Biochemist: What are the two sequences?

The target, a DUF2634 domain-containing protein from Priestia: MISPKLENGDLVMKDGNLIMISGDEELIQSVQSILRTRKGEFFLDPDYGLSYDNLLSKGASEAEIRDDIIEALSKDDRIGAVTNISFVKEGRTLKISLTIQKQDETELTIDEVGLNA

The starting binder, a nanobody: DVQLQASGGGSVQAGGSLRLSCVASQNILNFYNMGWYRQVPGSQRERVALITRRSTYYAGSVEGRFTISRDNAKNSIYLQMNNLKPEDSAVYYCRAGSDEAYWGQGTQVTVSS

Predicted complex (target, then binder):
């Protein structure tokens, strides 16, 4: 899959042209985009994104939030598995780190994705 | 340490059915997800079906024909494979995921035309 490169949600341009990415870089960007998009927010695909209901509620457990993350990412069949999900609190910001295992068992680490709360 | 024991493979003619079983050595509620994967020699392993605590997911090539299910009392997951096709022939592996990934031994499925 080939997609335009994004930085801070903005298209990246060089000499008037979009920079395109593929392979592992594209997959990492796709994961970050899913986690930063609130489920229901994208009109053309309301199931795209992460459910923030548990993140925004008092009393939700880490296990419930992990389940939300797994559900959000499991729709992409390029992702064989999601493991090592951890939370890093930086002041008032909650960040997610995780490992995705591709179907050939090679792994990609996604570090400290800031959640869009 | 987690052990996953897969079974139920075999030979069947096209249009037939098989049911795979995978028994875990611990309570399967401890896992975030479990699934079935398949591989033919020389190809990448393909996710066939995944069961999470809330949902099931299928590869497009098997949707409508295969069903993943879970029996918590038996610490087991199953893959019911109906209307089997020769292209479904592969070694099938059970997988469980938590903070680490665990794989079972493969079970061979062979579908003849």
């Amino acid at each position: 899959m080939i997609s335009p490169k994004l930085e801070n949600g903005d298209l990246v341009m060089k000499d008037g042209n979009l920079i395109m990415i593929s392979g592992d870089e594209e997959l990492i960007q796709s994961v970050q985009s899913i986690l930063r998009t609130r489920k229901g927010e994208f009109f053309l695909d309301p199931d795209y994104g992460l459910s923030y209901d548990n993140l925004l509620s008092k009393g939700a457990s880490e296990a419930e939030i992990r389940d939300d993350i797994i559900e959000a990412l499991s729709k992409d069949d390029r992702i064989g598995a999601v493991t090592n999900i951890s939370f890093v609190k930086e002041g008032r910001t909650l960040k997610i780190s995780l490992t995705i295992q591709k179907q050939d068992e090679t792994e990609l680490t996604i570090d400290e994705v800031g959640l869009n709360a | 340490d987690v052990q996953l024991q897969a079974s139920g493979g075999g030979s069947v003619q096209a249009g037939g059915s098989l049911r795979l079983s995978c028994v875990a050595s611990q309570n399967i509620l401890n896992f975030y997800n479990m699934g079935w994967y398949r591989q033919v020699p020389g190809s990448q392993r393909e996710r066939v079906a995944l069961i999470t605590r809330r949902s099931t997911y299928y590869a497009g090539s098997v949707e409508g024909r295969f069903t993943i299910s879970r029996d918590n009392a038996k610490n087991s997951i199953y893959l019911q494979m109906n209307n089997l096709k020769p292209e479904d022939s592969a070694v099938y592996y059970c997988r469980a995921g938590s903070d680490e990934a665990y794989w079972g031994q493969g079970t061979q499925v062979t579908v003849s035309s």

Where do they meet?

Structural biologist: Numbering each chain sequentially, without an antibody scheme, binder CDR2 lies against a target helix bearing Asp67, Asp68 and Glu71. The framework and CDR3 reach target strand residues Gly80, Ala81 and Glu105. All structures and binding changes here are computed, not measured.

Biochemist: Does binding go down after p.Thr52Asp + p.Tyr57Arg?

Structural biologist: Yes, predicted binding falls sharply. Both original CDR2 residues hydrogen-bond to target Glu71. Aspartate might repel it, but the mutant has no reliable pose to inspect.

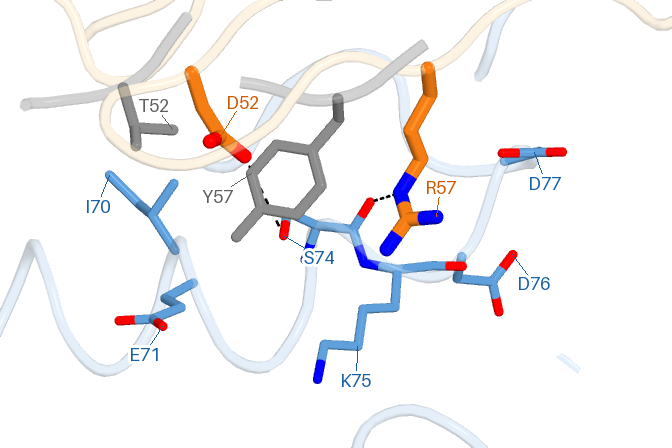
The p.Thr52Asp + p.Tyr57Arg swaps near target Glu71 and Lys75, with old side chains gray, new ones orange and target residues blue. Only one of the repeated predictions is pictured each time, with dashes for its possible hydrogen bonds; the text counts only contacts that most of the models share.

Biochemist: Does p.Tyr32Gln + p.Ala101Leu hold on more tightly?

Structural biologist: Seemingly yes, in the model, and it becomes the running best. In CDR1, Gln32 keeps tyrosine's contact with target Ile70, leaves Arg66 and hydrogen-bonds to Val82's backbone. In CDR3, where alanine hardly reached the target, Leu101 rests against Gly80, Gln103 and Glu105. The pose shifts, costing binder Arg45 its salt bridge to target Glu105. Either swap could drive the gain.

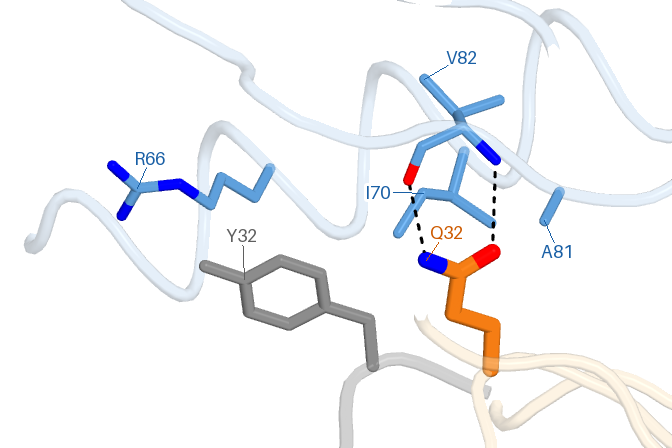
The p.Tyr32Gln swap beside target Ile70 and Val82.

Biochemist: Is p.Thr52Ser + p.Asp99Asn favourable?

Structural biologist: No, it is predicted to be unfavourable. Serine preserves the hydrogen bond to target Glu71, while CDR3 residue 99 trades packing against target Thr83 for a backbone hydrogen bond to Gln101. These contacts don't clearly explain the loss.

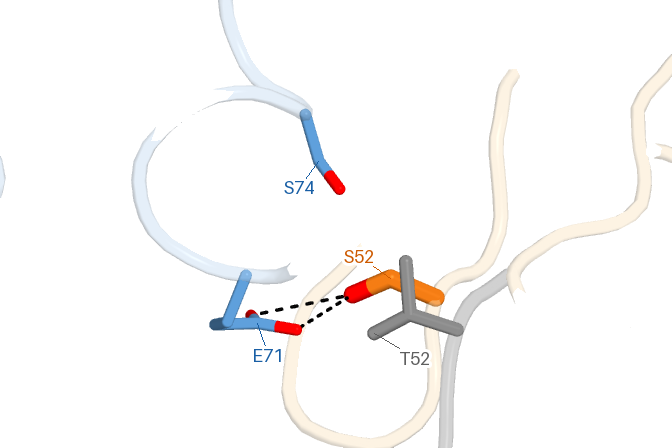
The p.Thr52Ser swap beside target Glu71 and Ser74.

Biochemist: Does binding drop with p.Asp99Trp + p.Glu100Val?

Structural biologist: Yes, the computed drop is large. The original acids touch target Thr83 and graze Gln101, respectively. Their hydrophobic replacements give no dependable pose, leaving the cause unclear.

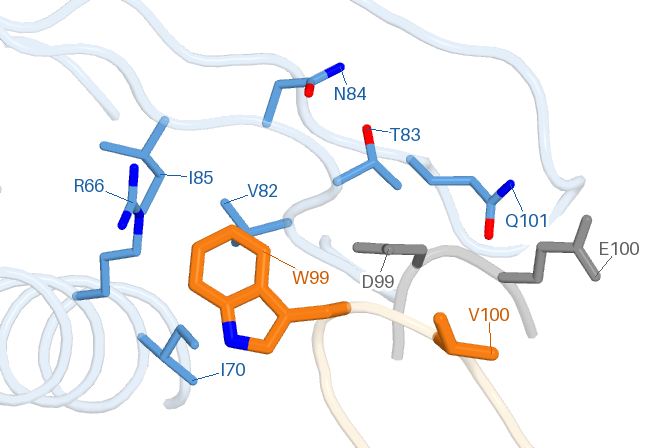
The p.Asp99Trp + p.Glu100Val swaps near target Thr83 and Gln101.

Biochemist: Does p.Glu100Lys grip more tightly?

Structural biologist: Seemingly yes, by prediction, and it is carried forward. Glutamate only brushed target Gln101, lysine has no steady partner, and binder Tyr57 loses a bond to target Glu71's backbone. Contacts don't explain the gain, though reversing the charge may suit this acidic target.

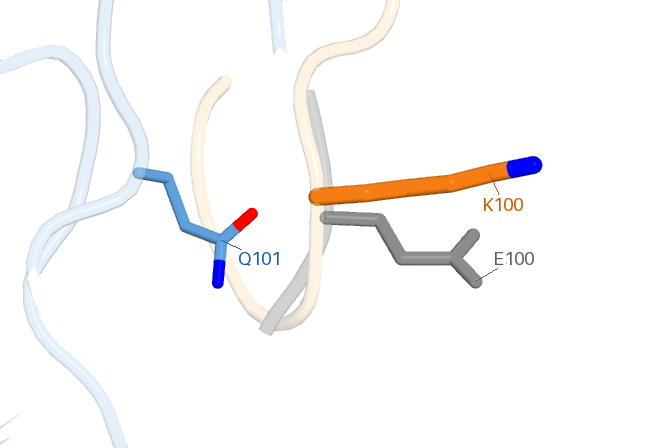
The p.Glu100Lys swap near target Gln101.

Biochemist: Is p.Gln32Trp + p.Leu101Gln a favourable change?

Structural biologist: No, strongly unfavourable in the model. Tryptophan lies against target Arg66 and Ile70 without the Val82 backbone bond. The new glutamine leaves leucine's patch for target Thr83 and Gln101, and the pose shifts. The new contacts apparently cannot replace the old.

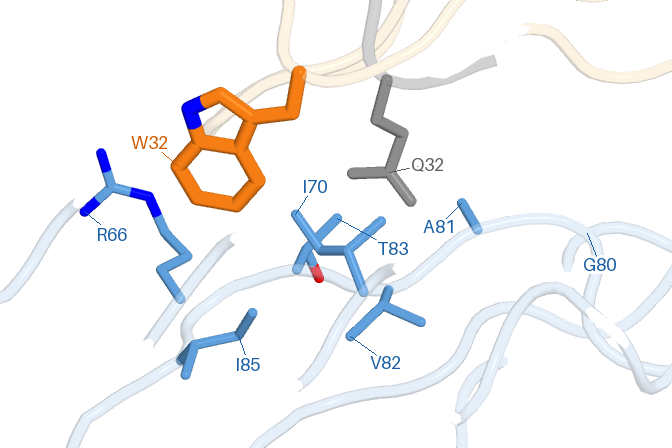
The p.Gln32Trp swap beside target Arg66, Ile70 and Val82.

Biochemist: After p.Thr52Arg + p.Tyr57Asp, does binding go down?

Structural biologist: Yes, predicted binding falls steeply. Binder Arg52 forms salt bridges with target Asp47 and Glu71, and binder Asp57 with target Lys75. But the arginine also approaches Lys75, and the aspartate Asp47. Those like charges, plus losing tyrosine's packing against target Ser74 and Lys75, may outweigh the bridges.

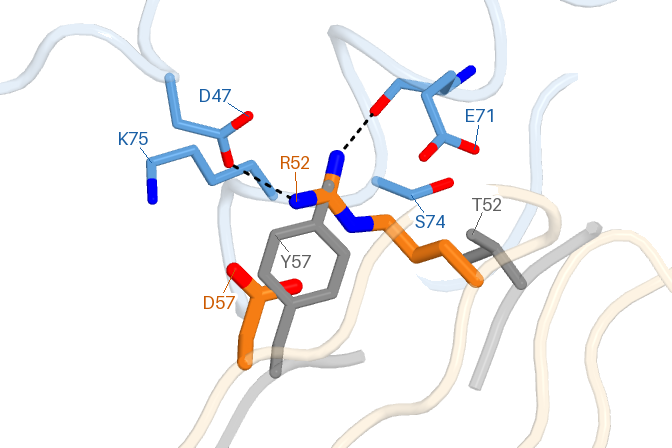
The p.Thr52Arg + p.Tyr57Asp swaps among target Asp47, Glu71 and Lys75.

Biochemist: Does p.Arg54Pro + p.Leu101Trp hold tighter?

Structural biologist: Seemingly not; its modelled grip loosens greatly, and no trustworthy pose emerges. Proline removes a CDR2 salt bridge to target Asp68, and tryptophan may be too bulky for leucine's place.

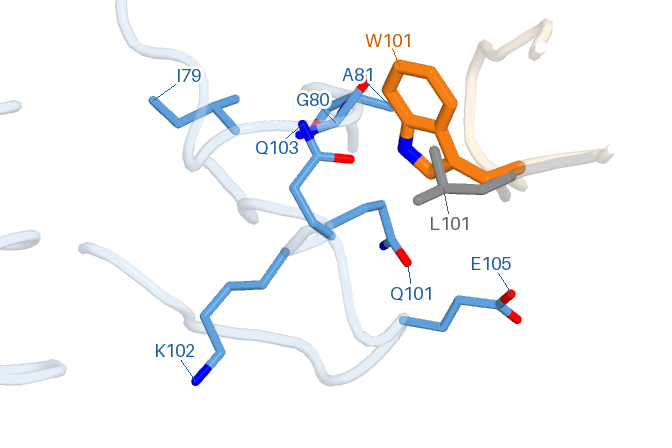
The p.Leu101Trp swap, laid onto the earlier pose, near target Gly80, Gln103 and Glu105.

Biochemist: Would p.Ser98Asp + p.Asp99Glu be favourable?

Structural biologist: No, the prediction is unfavourable. CDR3 residue 98 still only skims target Ala81 and Thr83, while the longer Glu99 settles against Thr83. That leaves the decline unexplained.

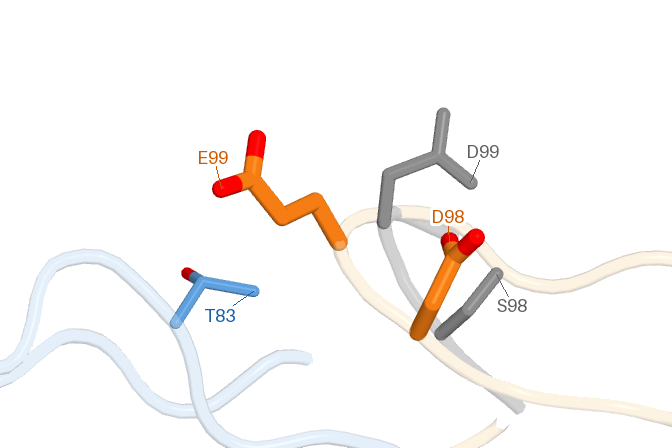
The p.Ser98Asp + p.Asp99Glu swaps near target Thr83.

Biochemist: Does p.Asp99Tyr + p.Leu101Phe reduce binding?

Structural biologist: Yes, greatly, in the model. Tyrosine makes little contact, and phenylalanine meets target Ala81 instead of leucine's patch. The pose shifts, and binder Gln32 and Asn33 lose their bonds to the target backbone, suggesting the added bulk fits poorly.

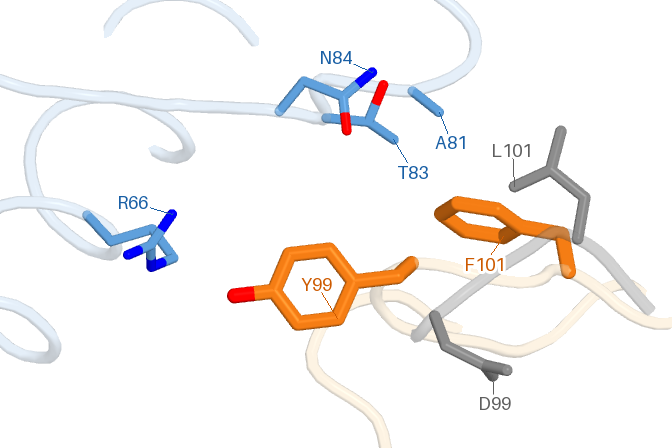
The p.Asp99Tyr + p.Leu101Phe swaps near target Ala81 and Thr83, with the old binder laid onto the new pose.

Biochemist: Is the grip tighter with p.Gln32Ile + p.Tyr57Asn?

Structural biologist: Seemingly not; it is predicted to be far looser, with no convincing pose. Isoleucine's side chain cannot hydrogen-bond to target Val82, and asparagine probably covers target Ser74 and Lys75 less well than a ring.

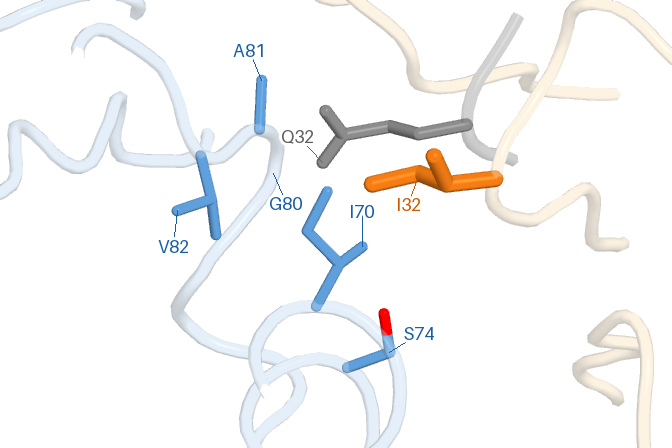
The p.Gln32Ile swap near target Ile70 and Val82.

Biochemist: Does p.Ser55Val + p.Gly97Ala favour binding?

Structural biologist: Yes, it is computed to be favourable, and both swaps join the running best. In CDR2, valine packs against target Glu71 where serine hydrogen-bonded. Glu71 also loses its bond to binder Thr52, but gains a salt bridge with Arg54 and a backbone bond with Tyr57. In CDR3, Ala97 grazes target Gly80 and Ala81, as glycine did. Neither swap can be credited alone.

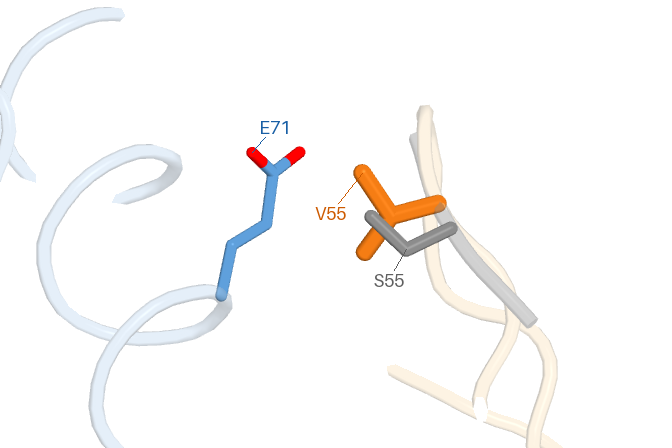
The p.Ser55Val swap beside target Glu71.

Biochemist: Does binding fall after p.Ala97Gln?

Structural biologist: Yes, the predicted fall is large. The new glutamine reaches target Ala81 and Val82's backbone, while binder Gln32 loses those very contacts as the pose shifts. It seems to displace an existing partner.

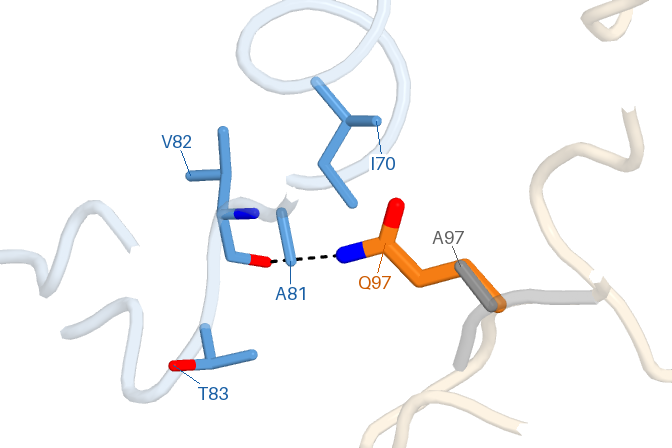
The p.Ala97Gln swap near target Ala81 and Val82, with the old binder laid onto the new pose.

Biochemist: Does p.Arg53Tyr + p.Ser98Thr hold more firmly?

Structural biologist: Seemingly not; the computed grip is much weaker. CDR2 loses arginine's salt bridge to target Asp67, while residue 98 remains peripheral. The lost charge is the likelier cause.

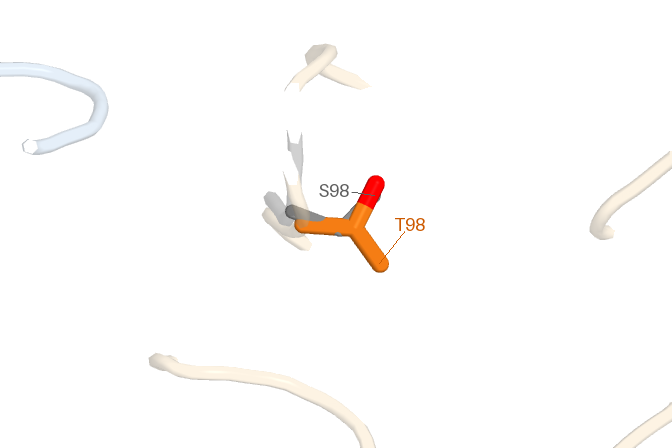
The p.Ser98Thr swap, with no target residue close enough to draw.

Biochemist: Is p.Ser98Asp favourable by itself?

Structural biologist: Neutral, by prediction, so the running best stands. Either side chain just brushes target Ala81 and Thr83. This hints that p.Asp99Glu caused the earlier pair's decline, although the background differs.

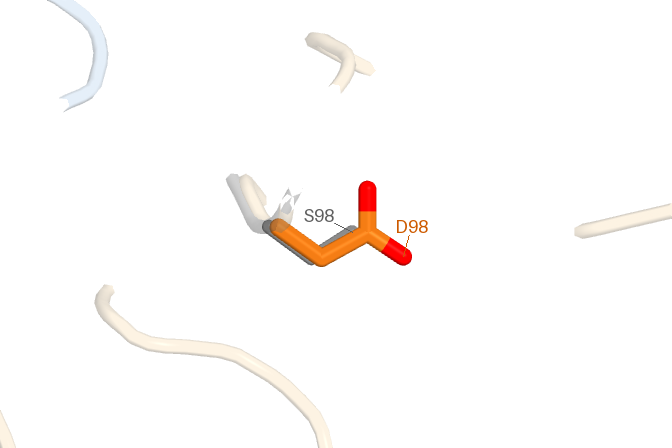
The p.Ser98Asp swap, with no target residue near enough to show.

Biochemist: Does binding decrease with p.Arg54Pro + p.Tyr57Asp?

Structural biologist: Yes, modelled binding drops heavily. Proline gives up salt bridges to target Asp68 and Glu71. Aspartate scarcely reaches target Lys75, losing tyrosine's packing and backbone bond. Both plausibly loosen CDR2 from the helix.

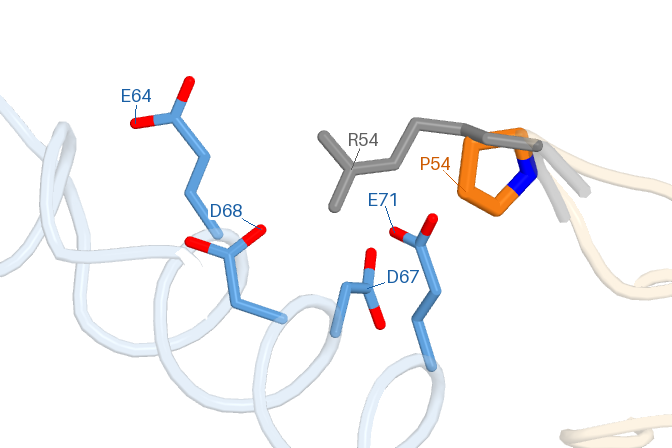
The p.Arg54Pro swap near target Asp67, Asp68 and Glu71.

Biochemist: Does p.Gln32Leu + p.Arg53Asn tighten the hold?

Structural biologist: Seemingly not; the predicted hold is far weaker. The pose is uncertain, but leucine lacks the amide that bonds to target Val82, and asparagine lacks the charge that pairs with Asp67.

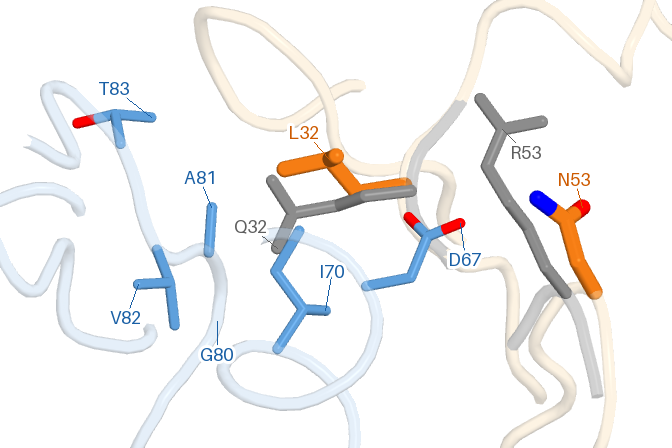
The p.Gln32Leu + p.Arg53Asn swaps, laid onto the earlier pose, near target Asp67 and Val82.

Biochemist: Is p.Gln32Ala + p.Ala97Phe favourable?

Structural biologist: No, the model finds it very unfavourable. Alanine still touches target Ile70 but loses the Val82 bond. Phenylalanine spreads over target Ala81 to Thr83, the pose shifts, and binder Tyr37 and Arg95 lose hydrogen bonds to target Gln103. Extra packing seems a poor exchange.

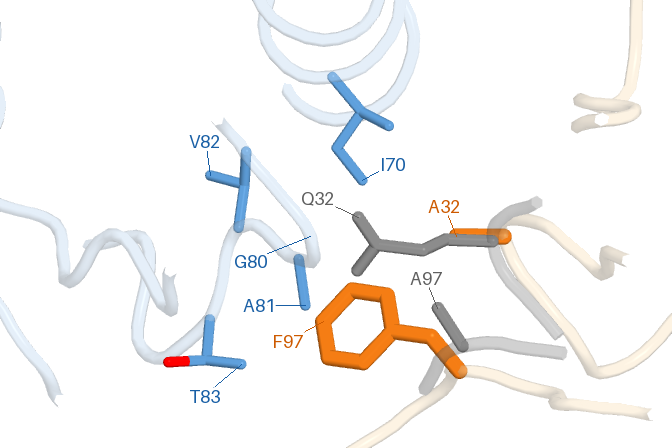
The p.Gln32Ala + p.Ala97Phe swaps near target Ile70, Ala81 and Val82.

Biochemist: Does p.Gln32Lys + p.Arg53Ile lower binding?

Structural biologist: Yes, by a wide predicted margin. Lysine takes over the salt bridge to target Asp67, which isoleucine merely rests against, but CDR1's bonds to the target's Gly80 and Val82 backbone disappear. Relocating the charge apparently doesn't compensate.

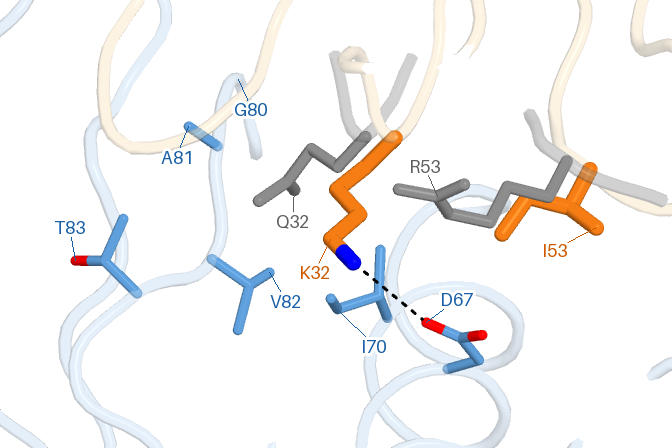
The p.Gln32Lys + p.Arg53Ile swaps near target Asp67, Ile70 and Val82.

Biochemist: Which design is best overall?

Structural biologist: The one carrying p.Tyr32Gln + p.Ser55Val + p.Gly97Ala + p.Glu100Lys + p.Ala101Leu. It is predicted to bind far better than the start, with a confidently modelled interface.

Its sequence: DVQLQASGGGSVQAGGSLRLSCVASQNILNFQNMGWYRQVPGSQRERVALITRRVTYYAGSVEGRFTISRDNAKNSIYLQMNNLKPEDSAVYYCRAASDKLYWGQGTQVTVSS

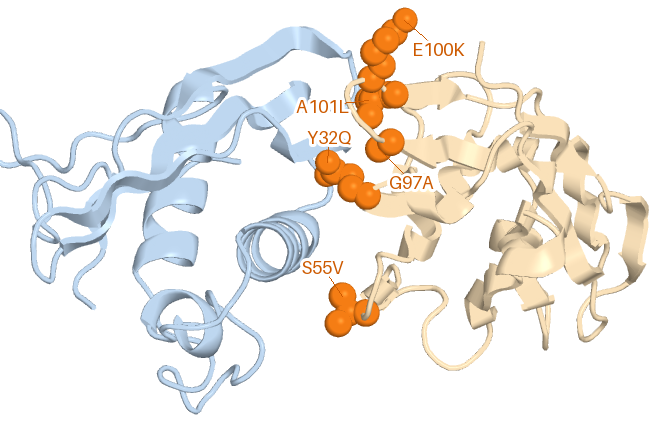
The final complex, target pale blue and binder pale orange, with side chains that differ from the start as orange spheres.

Biochemist: So what does this target want from a binder?

Structural biologist: Along the target's acidic helix, the predictions favour binder Arg53 and Arg54 for salt bridges, with Tyr57 and Val55 packing alongside. At the strand, they favour Gln32 and Asn33 bonding to the target backbone. Around target Gln103, they favour binder Leu101 for packing, with Tyr37 and Arg95 supplying hydrogen bonds. They also prefer a small residue at binder position 97, and lysine over glutamate at 100.

They discourage removing the CDR2 arginines or Tyr57, replacing Gln32, and putting bulk at 97 or aromatic rings at 101, though most of that evidence comes from paired swaps. A new contact is seldom predicted to help when it displaces the bonds to the target's strand.